A protein surface crowded with both acids and bases poses an awkward problem: a charge that complements one side chain may repel the next, and any polar group that is buried must be compensated for the water it loses. The site considered here, on a HEAT repeat domain-containing protein from Cellulosimicrobium, was such a surface. It was mostly helical, with arginines and glutamates interspersed among small residues and exposed tryptophans.

The target's sequence was: MSHPEVLARRYLGWLLLTEGTRAERLRAEAEVGVSEEVRSCVEHDADPLPLLDALVAQAVASEDERLVTRLGAGLVEEAVVGRPDLAGRIAARCRAEPAWSEVVRGAWVDERRARDLPPPLGALVTVLKG

The starting design, a 76-residue minibinder that met the site mainly through its third helix, was: DLYDYFLRIIEQMPLSDEDKEELIDLVDELFERFREIIADIEDDGDDPYSRSVRAYRARSLAEKIKAIILLRLRRR

Backbone model:
Amino acid sequence: MSHPEVLARRYLGWLLLTEGTRAERLRAEAEVGVSEEVRSCVEHDADPLPLLDALVAQAVASEDERLVTRLGAGLVEEAVVGRPDLAGRIAARCRAEPAWSEVVRGAWVDERRARDLPPPLGALVTVLKG
Amino acid sequence: DLYDYFLRIIEQMPLSDEDKEELIDLVDELFERFREIIADIEDDGDDPYSRSVRAYRARSLAEKIKAIILLRLRRR
């Protein structure tokens, strides 16, 4: 994996393109490989947390609510839902770091699954009923 | 259908009818913009690039809709 701080910066920059003008959105489409690299790490790497830490820290430091909510509803939600092996470690980060808690609030989790998450994740996530 | 999914989600949110209608209008606008960017060229290719682009479009749209709903919930 490339240096996590660099890859995180590239991903967040790519996310901003998706929020931009029509020309910027078309450029984001042409550069979709950036997104695929990051998502592959989150889905398949043995330890994607250094990358997720960098993403969370940089998104919150940007003070751009769009980046924070997009990261929460995207990669962080995928980690919470799709990587149960990471749930305890993500929960510990939420207890220790306000930035992690802020981002995790944007993750959408159904009510049944939210009840099974280690504290404080179930109380932080956006819970879907039904 | 992703559109129907989000309409059902919005209907169940603890928001006023007025806020729900505004969210639905925003969702409609986002779906319209995505269709315009796609140019409606029906390229059903199975090559890795075509699959990546289709996956990106769906994820990006879903994430944007989730973000708009979250930001509206936080304002009330």
């Amino acid at each position: 994996m490339s240096h996590p701080e660099v890859l995180a910066r590239r991903y967040l920059g790519w996310l901003l393109l998706t929020e931009g003008t029509r020309a910027e959105r078309l450029r984001a489409e042409a550069e979709v490989g950036v997104s695929e690299e990051v998502r592959s790490c989150v889905e398949h790497d043995a330890d994607p947390l250094p990358l997720l830490d960098a993403l969370v820290a940089q998104a919150v430091a940007s003070e751009d609510e769009r980046l924070v909510t997009r990261l929460g509803a995207g990669l962080v939600e995928e980690a919470v839902v799709g990587r149960p092996d990471l749930a305890g470690r993500i929960a510990a980060r939420c207890r220790a770091e306000p930035a992690w808690s802020e981002v995790v609030r944007g993750a959408w989790v159904d009510e049944r699954r939210a009840r099974d998450l280690p504290p404080p994740l179930g109380a932080l996530v956006t819970v879907l009923k039904g | 259908d992703l559109y129907d999914y989000f309409l059902r989600i919005i209907e169940q949110m603890p928001l006023s009818d007025e806020d729900k209608e505004e969210l639905i209008d925003l969702v409609d606008e986002l779906f319209e913009r995505f269709r315009e960017i796609i140019a409606d060229i029906e390229d059903d290719g199975d090559d890795p690039y075509s699959r990546s682009v289709r996956a990106y479009r769906a994820r990006s749209l879903a994430e944007k809709i989730k973000a708009i709903i979250l930001l509206r919930l936080r304002r009330r």

All structures and effects on binding described here came from computation, not experiment. Each round edited the best design so far, the incumbent, and was judged against it.

The first round combined S52R and R76Q, and the variant's predicted affinity rose above that of the starting design. In the third helix, Ser52 had only grazed the target's Val32 and Glu36. The longer arginine lay against that glutamate and formed a salt bridge with it, while the binder's Arg59 gave up its own. Loop position 76 made no lasting contact before or after, so Arg52 was the likelier cause. Both edits were carried forward.

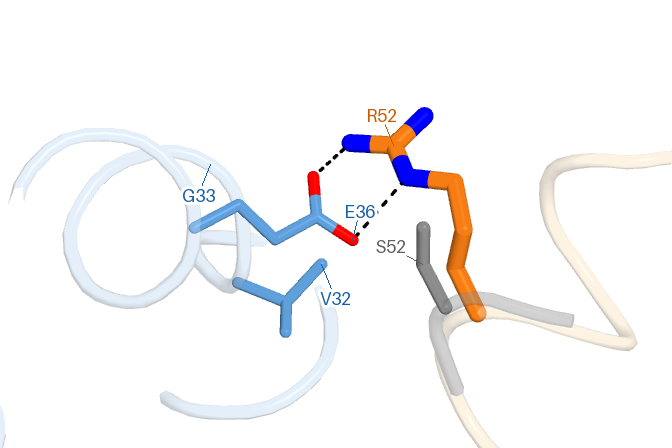
S52R beside the target's Val32, Gly33 and Glu36, with the old side chain gray, the new one orange and target residues blue. In every panel, a dashed line is a polar contact in that particular model; only those that persist from model to model count as bonds in the text.

The pairing of R57Y and E63Q merited a look, because it impaired predicted binding. Tyrosine replaced the binder's salt bridge to the target's Glu29 with a hydrogen bond and packing. Glutamine still rested on the target's Arg70 and Gly74 and avoided the like charge of Glu78, but forfeited the salt bridge to Arg70. Either change could have been responsible.

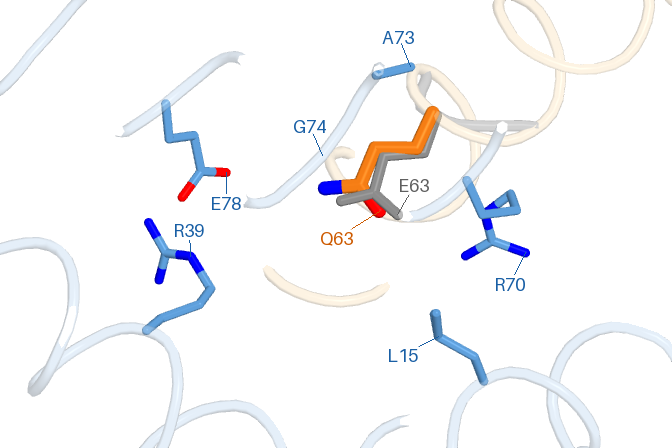
E63Q among the target's Leu15, Arg39, Arg70, Ala73, Gly74 and Glu78.

The variant carrying D40S, V53I and K64R showed essentially unchanged binding in the model and was set aside. Serine lost the second helix's salt bridge to the target's Arg22, while isoleucine touched the target's Glu29 as valine had. Arg64 lacked the lysine's hydrogen bond to the backbone of the target's Thr18 and sat near the like-charged Arg70. The contacts did not explain why these losses cost so little.

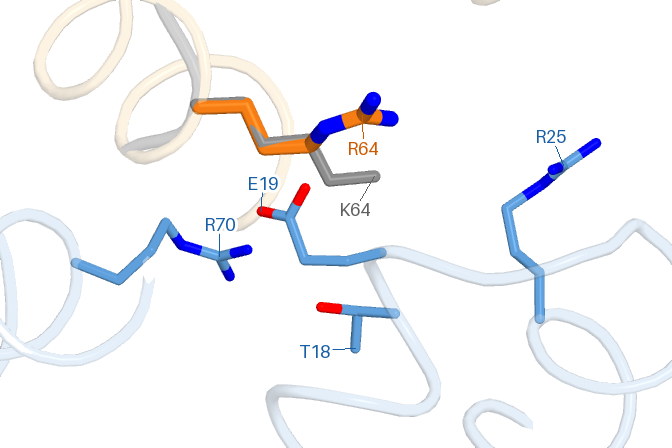
K64R near the target's Thr18, Glu19, Arg25 and Arg70.

By prediction, I69K with L70Y made binding far weaker. No reliable placement of the binder emerged. Its Ile69 and Leu70 had both rested on the target's Trp108, with the leucine also reaching Gly106 and Thr126. A charge and a bulky ring plausibly disrupted this nonpolar patch, though their effects could not be separated.

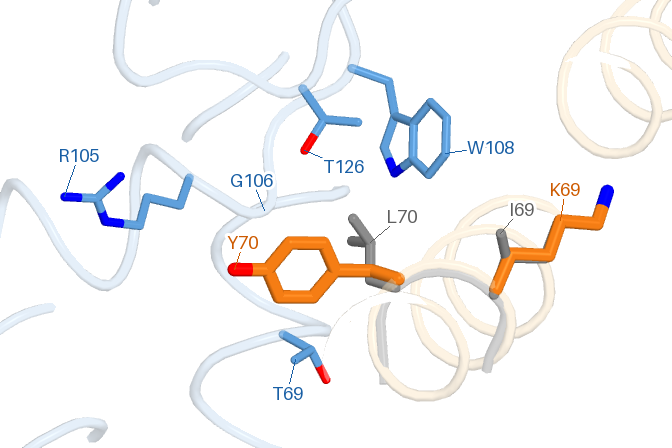
L70Y and I69K by the target's Thr69, Arg105, Gly106, Trp108 and Thr126.

Placed in the incumbent, Q12M and E36R shifted computed binding unfavorably. The binder's Gln12 and Glu36 had only brushed the target's Lys129 and Arg22, respectively, and neither replacement found a partner. The binder's Tyr56 also left the target's Thr18. Turning an acid into a base near a target arginine may have been the costly step.

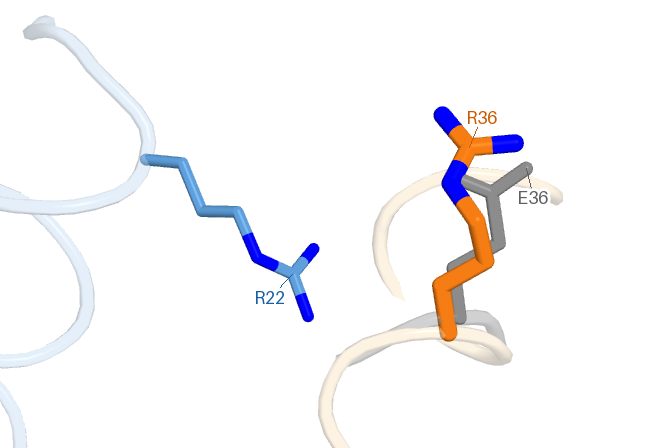
The binder's E36R edit near the target's Arg22.

With R52L and K66A, predicted affinity sank far below the incumbent's. The complex could no longer be modelled with confidence. The edits removed Arg52's salt bridge to the target's Glu36 together with Lys66, whose charged tip had paired with the target's Glu77 while its hydrocarbon stem lay on Ala73 and Trp108. Neither leucine nor alanine could supply such a charge.

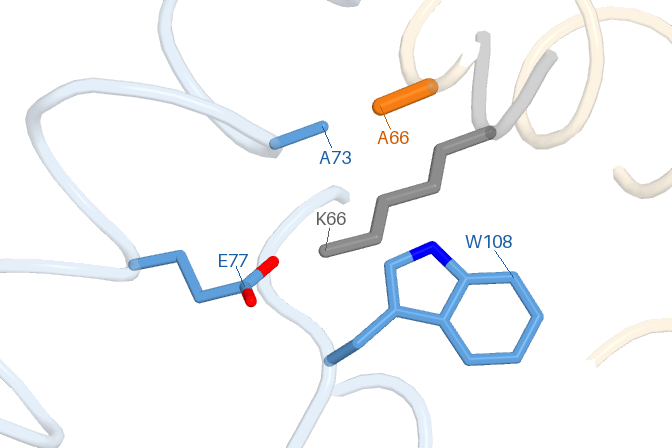
K66A facing the target's Ala73, Glu77 and Trp108.

The set Y56G, L71T and R74E deserved attention, because it weakened modelled binding. The binder's Tyr56 had covered the target's Trp14, Thr18, Glu29 and Val32, whereas glycine scarcely reached the surface. Thr71 lost the leucine's packing on the target's Glu65 and Thr69, Glu74 lost the arginine's faint contacts, and the binder's Lys64 slipped from the target's Thr18 and Arg70. Removing the ring was the likeliest harm, especially as glycine also destabilizes helices.

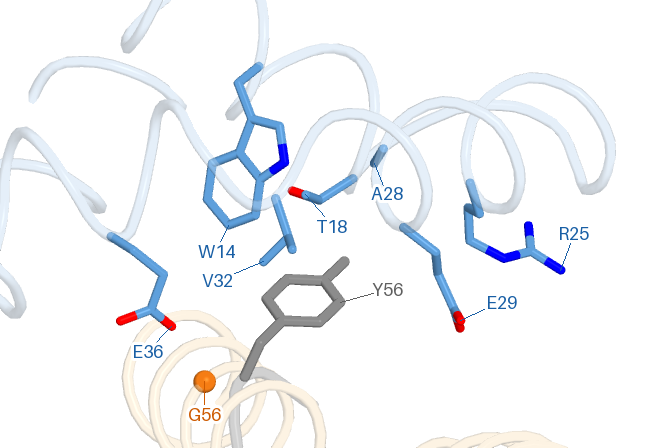
Y56G against the target's Trp14, Thr18, Arg25, Ala28, Glu29, Val32 and Glu36.

The R57Y and I69L variant showed reduced binding in the calculation. Tyrosine again traded the salt bridge to the target's Glu29 for a hydrogen bond and packing. Leu69 stayed on the target's Trp108, but the binder's Leu70 came off it, while its Ile9 gained contact with the target's Leu128. Suspicion fell on Tyr57, though it was never tested alone.

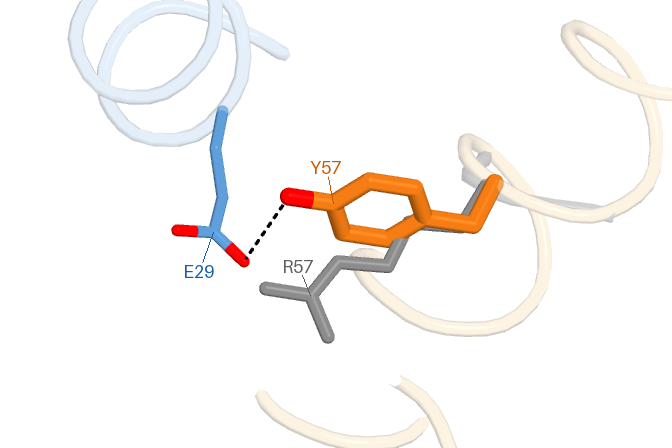
R57Y next to the target's Glu29.

R57L, on the same predictive basis, made binding no different and was not kept. Leucine abandoned the target's Glu29 entirely. Elsewhere, the binder's Ser60 gained a hydrogen bond to the target's Arg70, Tyr56 and Lys64 left the target's Thr18, and Lys64 paired with the target's Glu19. The salt bridge at position 57 thus seemed dispensable or replaceable, so its loss alone was a poor explanation for the tyrosine variants.

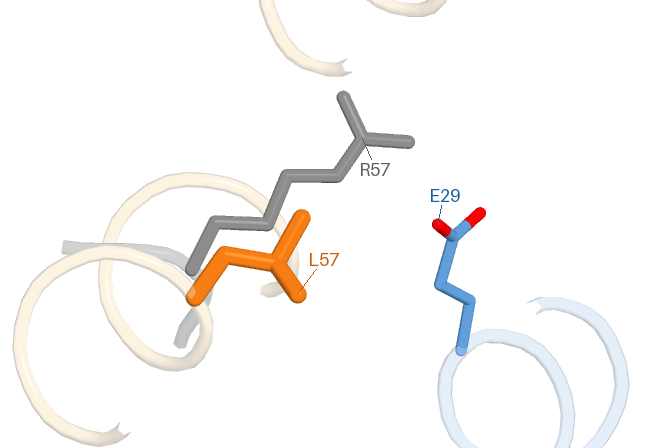
R57L and the target's Glu29.

Introduced together, R52F and K66S shifted predicted binding sharply for the worse. The model found no convincing arrangement of the partners. An aromatic ring and a small hydroxyl evidently served no better than leucine and alanine in place of the bases that had engaged the target's Glu36 and Glu77. Which loss mattered more remained unresolved.

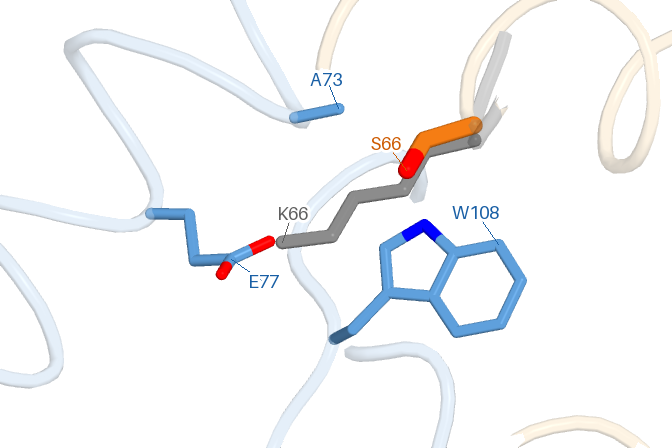
K66S opposite the target's Ala73, Glu77 and Trp108.

The Y5F variant's expected affinity stayed level with the incumbent's, and the edit was dropped. In the first helix, Tyr5 had just skimmed the target's Leu128, and phenylalanine made no persistent contact. The binder's Tyr56 also lost touch with the target's Thr18. The hydroxyl at this peripheral position apparently contributed little.

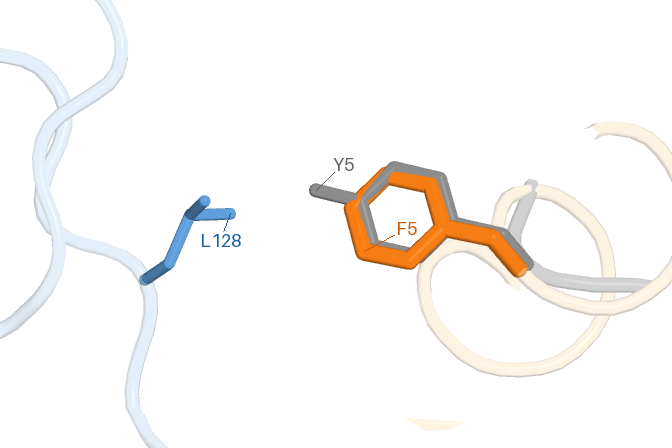
Y5F near the target's Leu128.

L71K was instructive, because it did not appreciably move predicted binding. The binder's leucine had lain against the target's Glu65 and Thr69, while lysine settled on neither, despite the nearby acid. That packing therefore looked expendable, although the incumbent retained it.

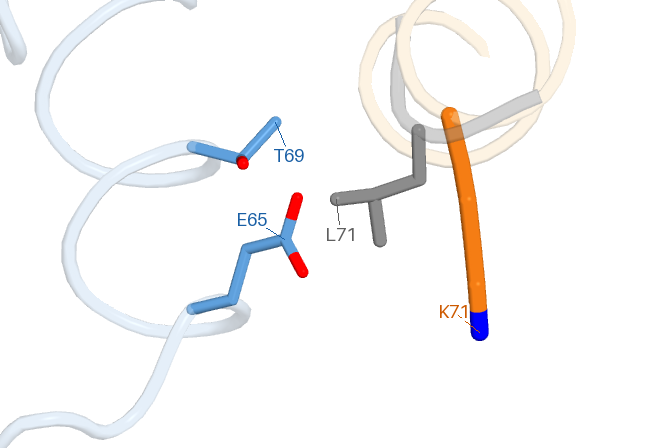
L71K alongside the target's Glu65 and Thr69.

The variant with I9Y, K64Y and K66F showed greatly reduced binding in the model. Its position on the target was uncertain. Rings replaced the binder's Ile9, which had touched the target's Trp108, and the lysines that had bonded to the target's Thr18 backbone and Glu77. Crowding and lost polar contacts were both plausible causes.

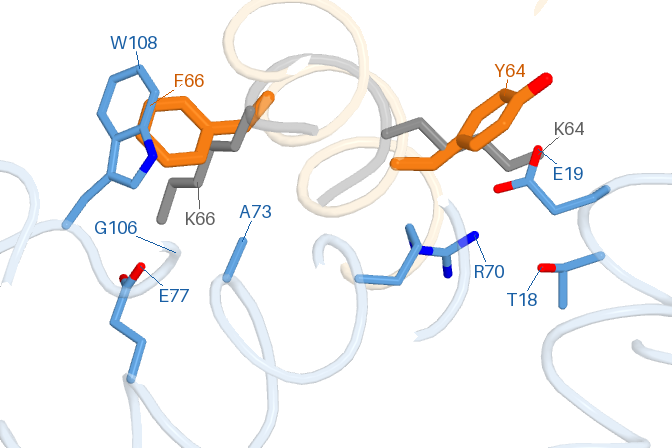
K64Y and K66F, laid onto the earlier design's pose, with the target's Thr18, Glu19, Arg70, Ala73, Glu77, Gly106 and Trp108.

According to the prediction, A67S made binding stronger. The binder's alanine had sat against the target's Thr69 and Arg70. Serine kept the Arg70 contact and hydrogen-bonded to Thr69, probably succeeding because it added a polar partner with little extra bulk. The binder's Leu70 also reached that threonine, and its Lys64 moved from the target's Thr18 and Arg70 to a salt bridge with Glu19. The variant became the incumbent.

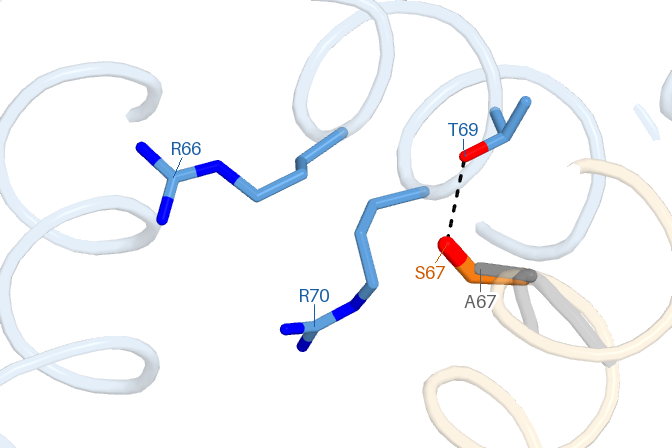
A67S beside the target's Arg66, Thr69 and Arg70.

I37D, placed in this incumbent, shifted computed binding favorably. In the second helix, isoleucine had merely leaned on the target's Arg25, whereas aspartate formed salt bridges with both Arg22 and Arg25. An acid evidently complemented this basic patch better than a hydrocarbon. The binder's Lys64 returned to its earlier partners, and the edit was retained.

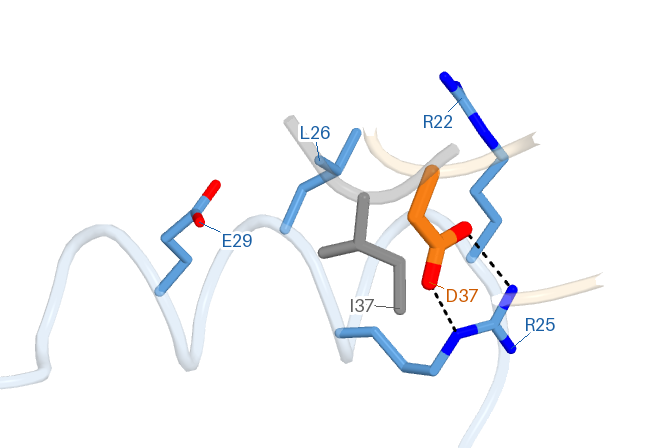
I37D among the target's Arg22, Arg25, Leu26 and Glu29.

With V53I, K64Q and L71R, predicted affinity rose above the incumbent's. Isoleucine firmed up a marginal contact with the target's Glu29. Glutamine kept the hydrogen bond to the target's Thr18 backbone and lay against Glu19 and Arg70, without bringing a positive charge near the latter. Arg71 rested on the target's Glu65 and Arg66. The binder's Glu36 and Asp37 also engaged the target's arginines more closely. No edit could be credited alone, and all three were kept.

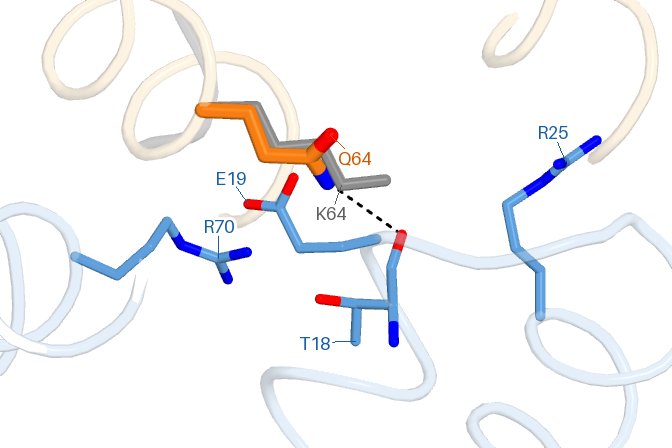
K64Q near the target's Thr18, Glu19, Arg25 and Arg70.

This variant was the best overall, with a confidently modelled interface and predicted binding far stronger than at the start. It carried I37D, S52R, V53I, K64Q, A67S, L71R and R76Q.

Its sequence was: DLYDYFLRIIEQMPLSDEDKEELIDLVDELFERFREDIADIEDDGDDPYSRRIRAYRARSLAEQIKSIILRRLRRQ

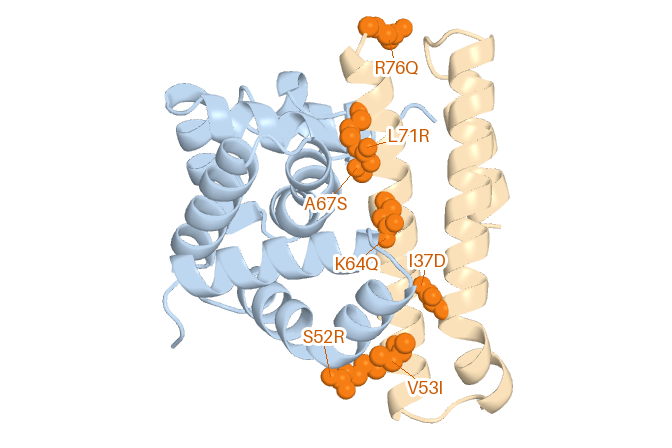
The whole final complex, with the target pale blue, the binder pale orange and side chains that differ from the start as orange spheres.

The predictions favored a binder that matched charge patch by patch. Bases at binder positions 52 and 66 answered the target's Glu36 and Glu77, while acids at 36, 37 and 63 answered its Arg22, Arg25 and Arg70. Aliphatic side chains at 9, 69 and 70 covered the target's Trp108, and tyrosine at 56 covered its Trp14 and Val32. A small hydroxyl at 67 suited the target's Thr69, and a neutral hydrogen-bonding group at 64 fitted by its Thr18. Of these preferences, only Asp37 and Ser67 were established by single edits.

Positions 5, 57 and 71 tolerated some substitution, although both variants with Tyr57 fared worse. The predictions argued against a base at 36, neutralizing Glu63 or stripping the ring from 56. They weighed most heavily against combinations that removed Lys66 or put charge and bulk beside the target's Trp108.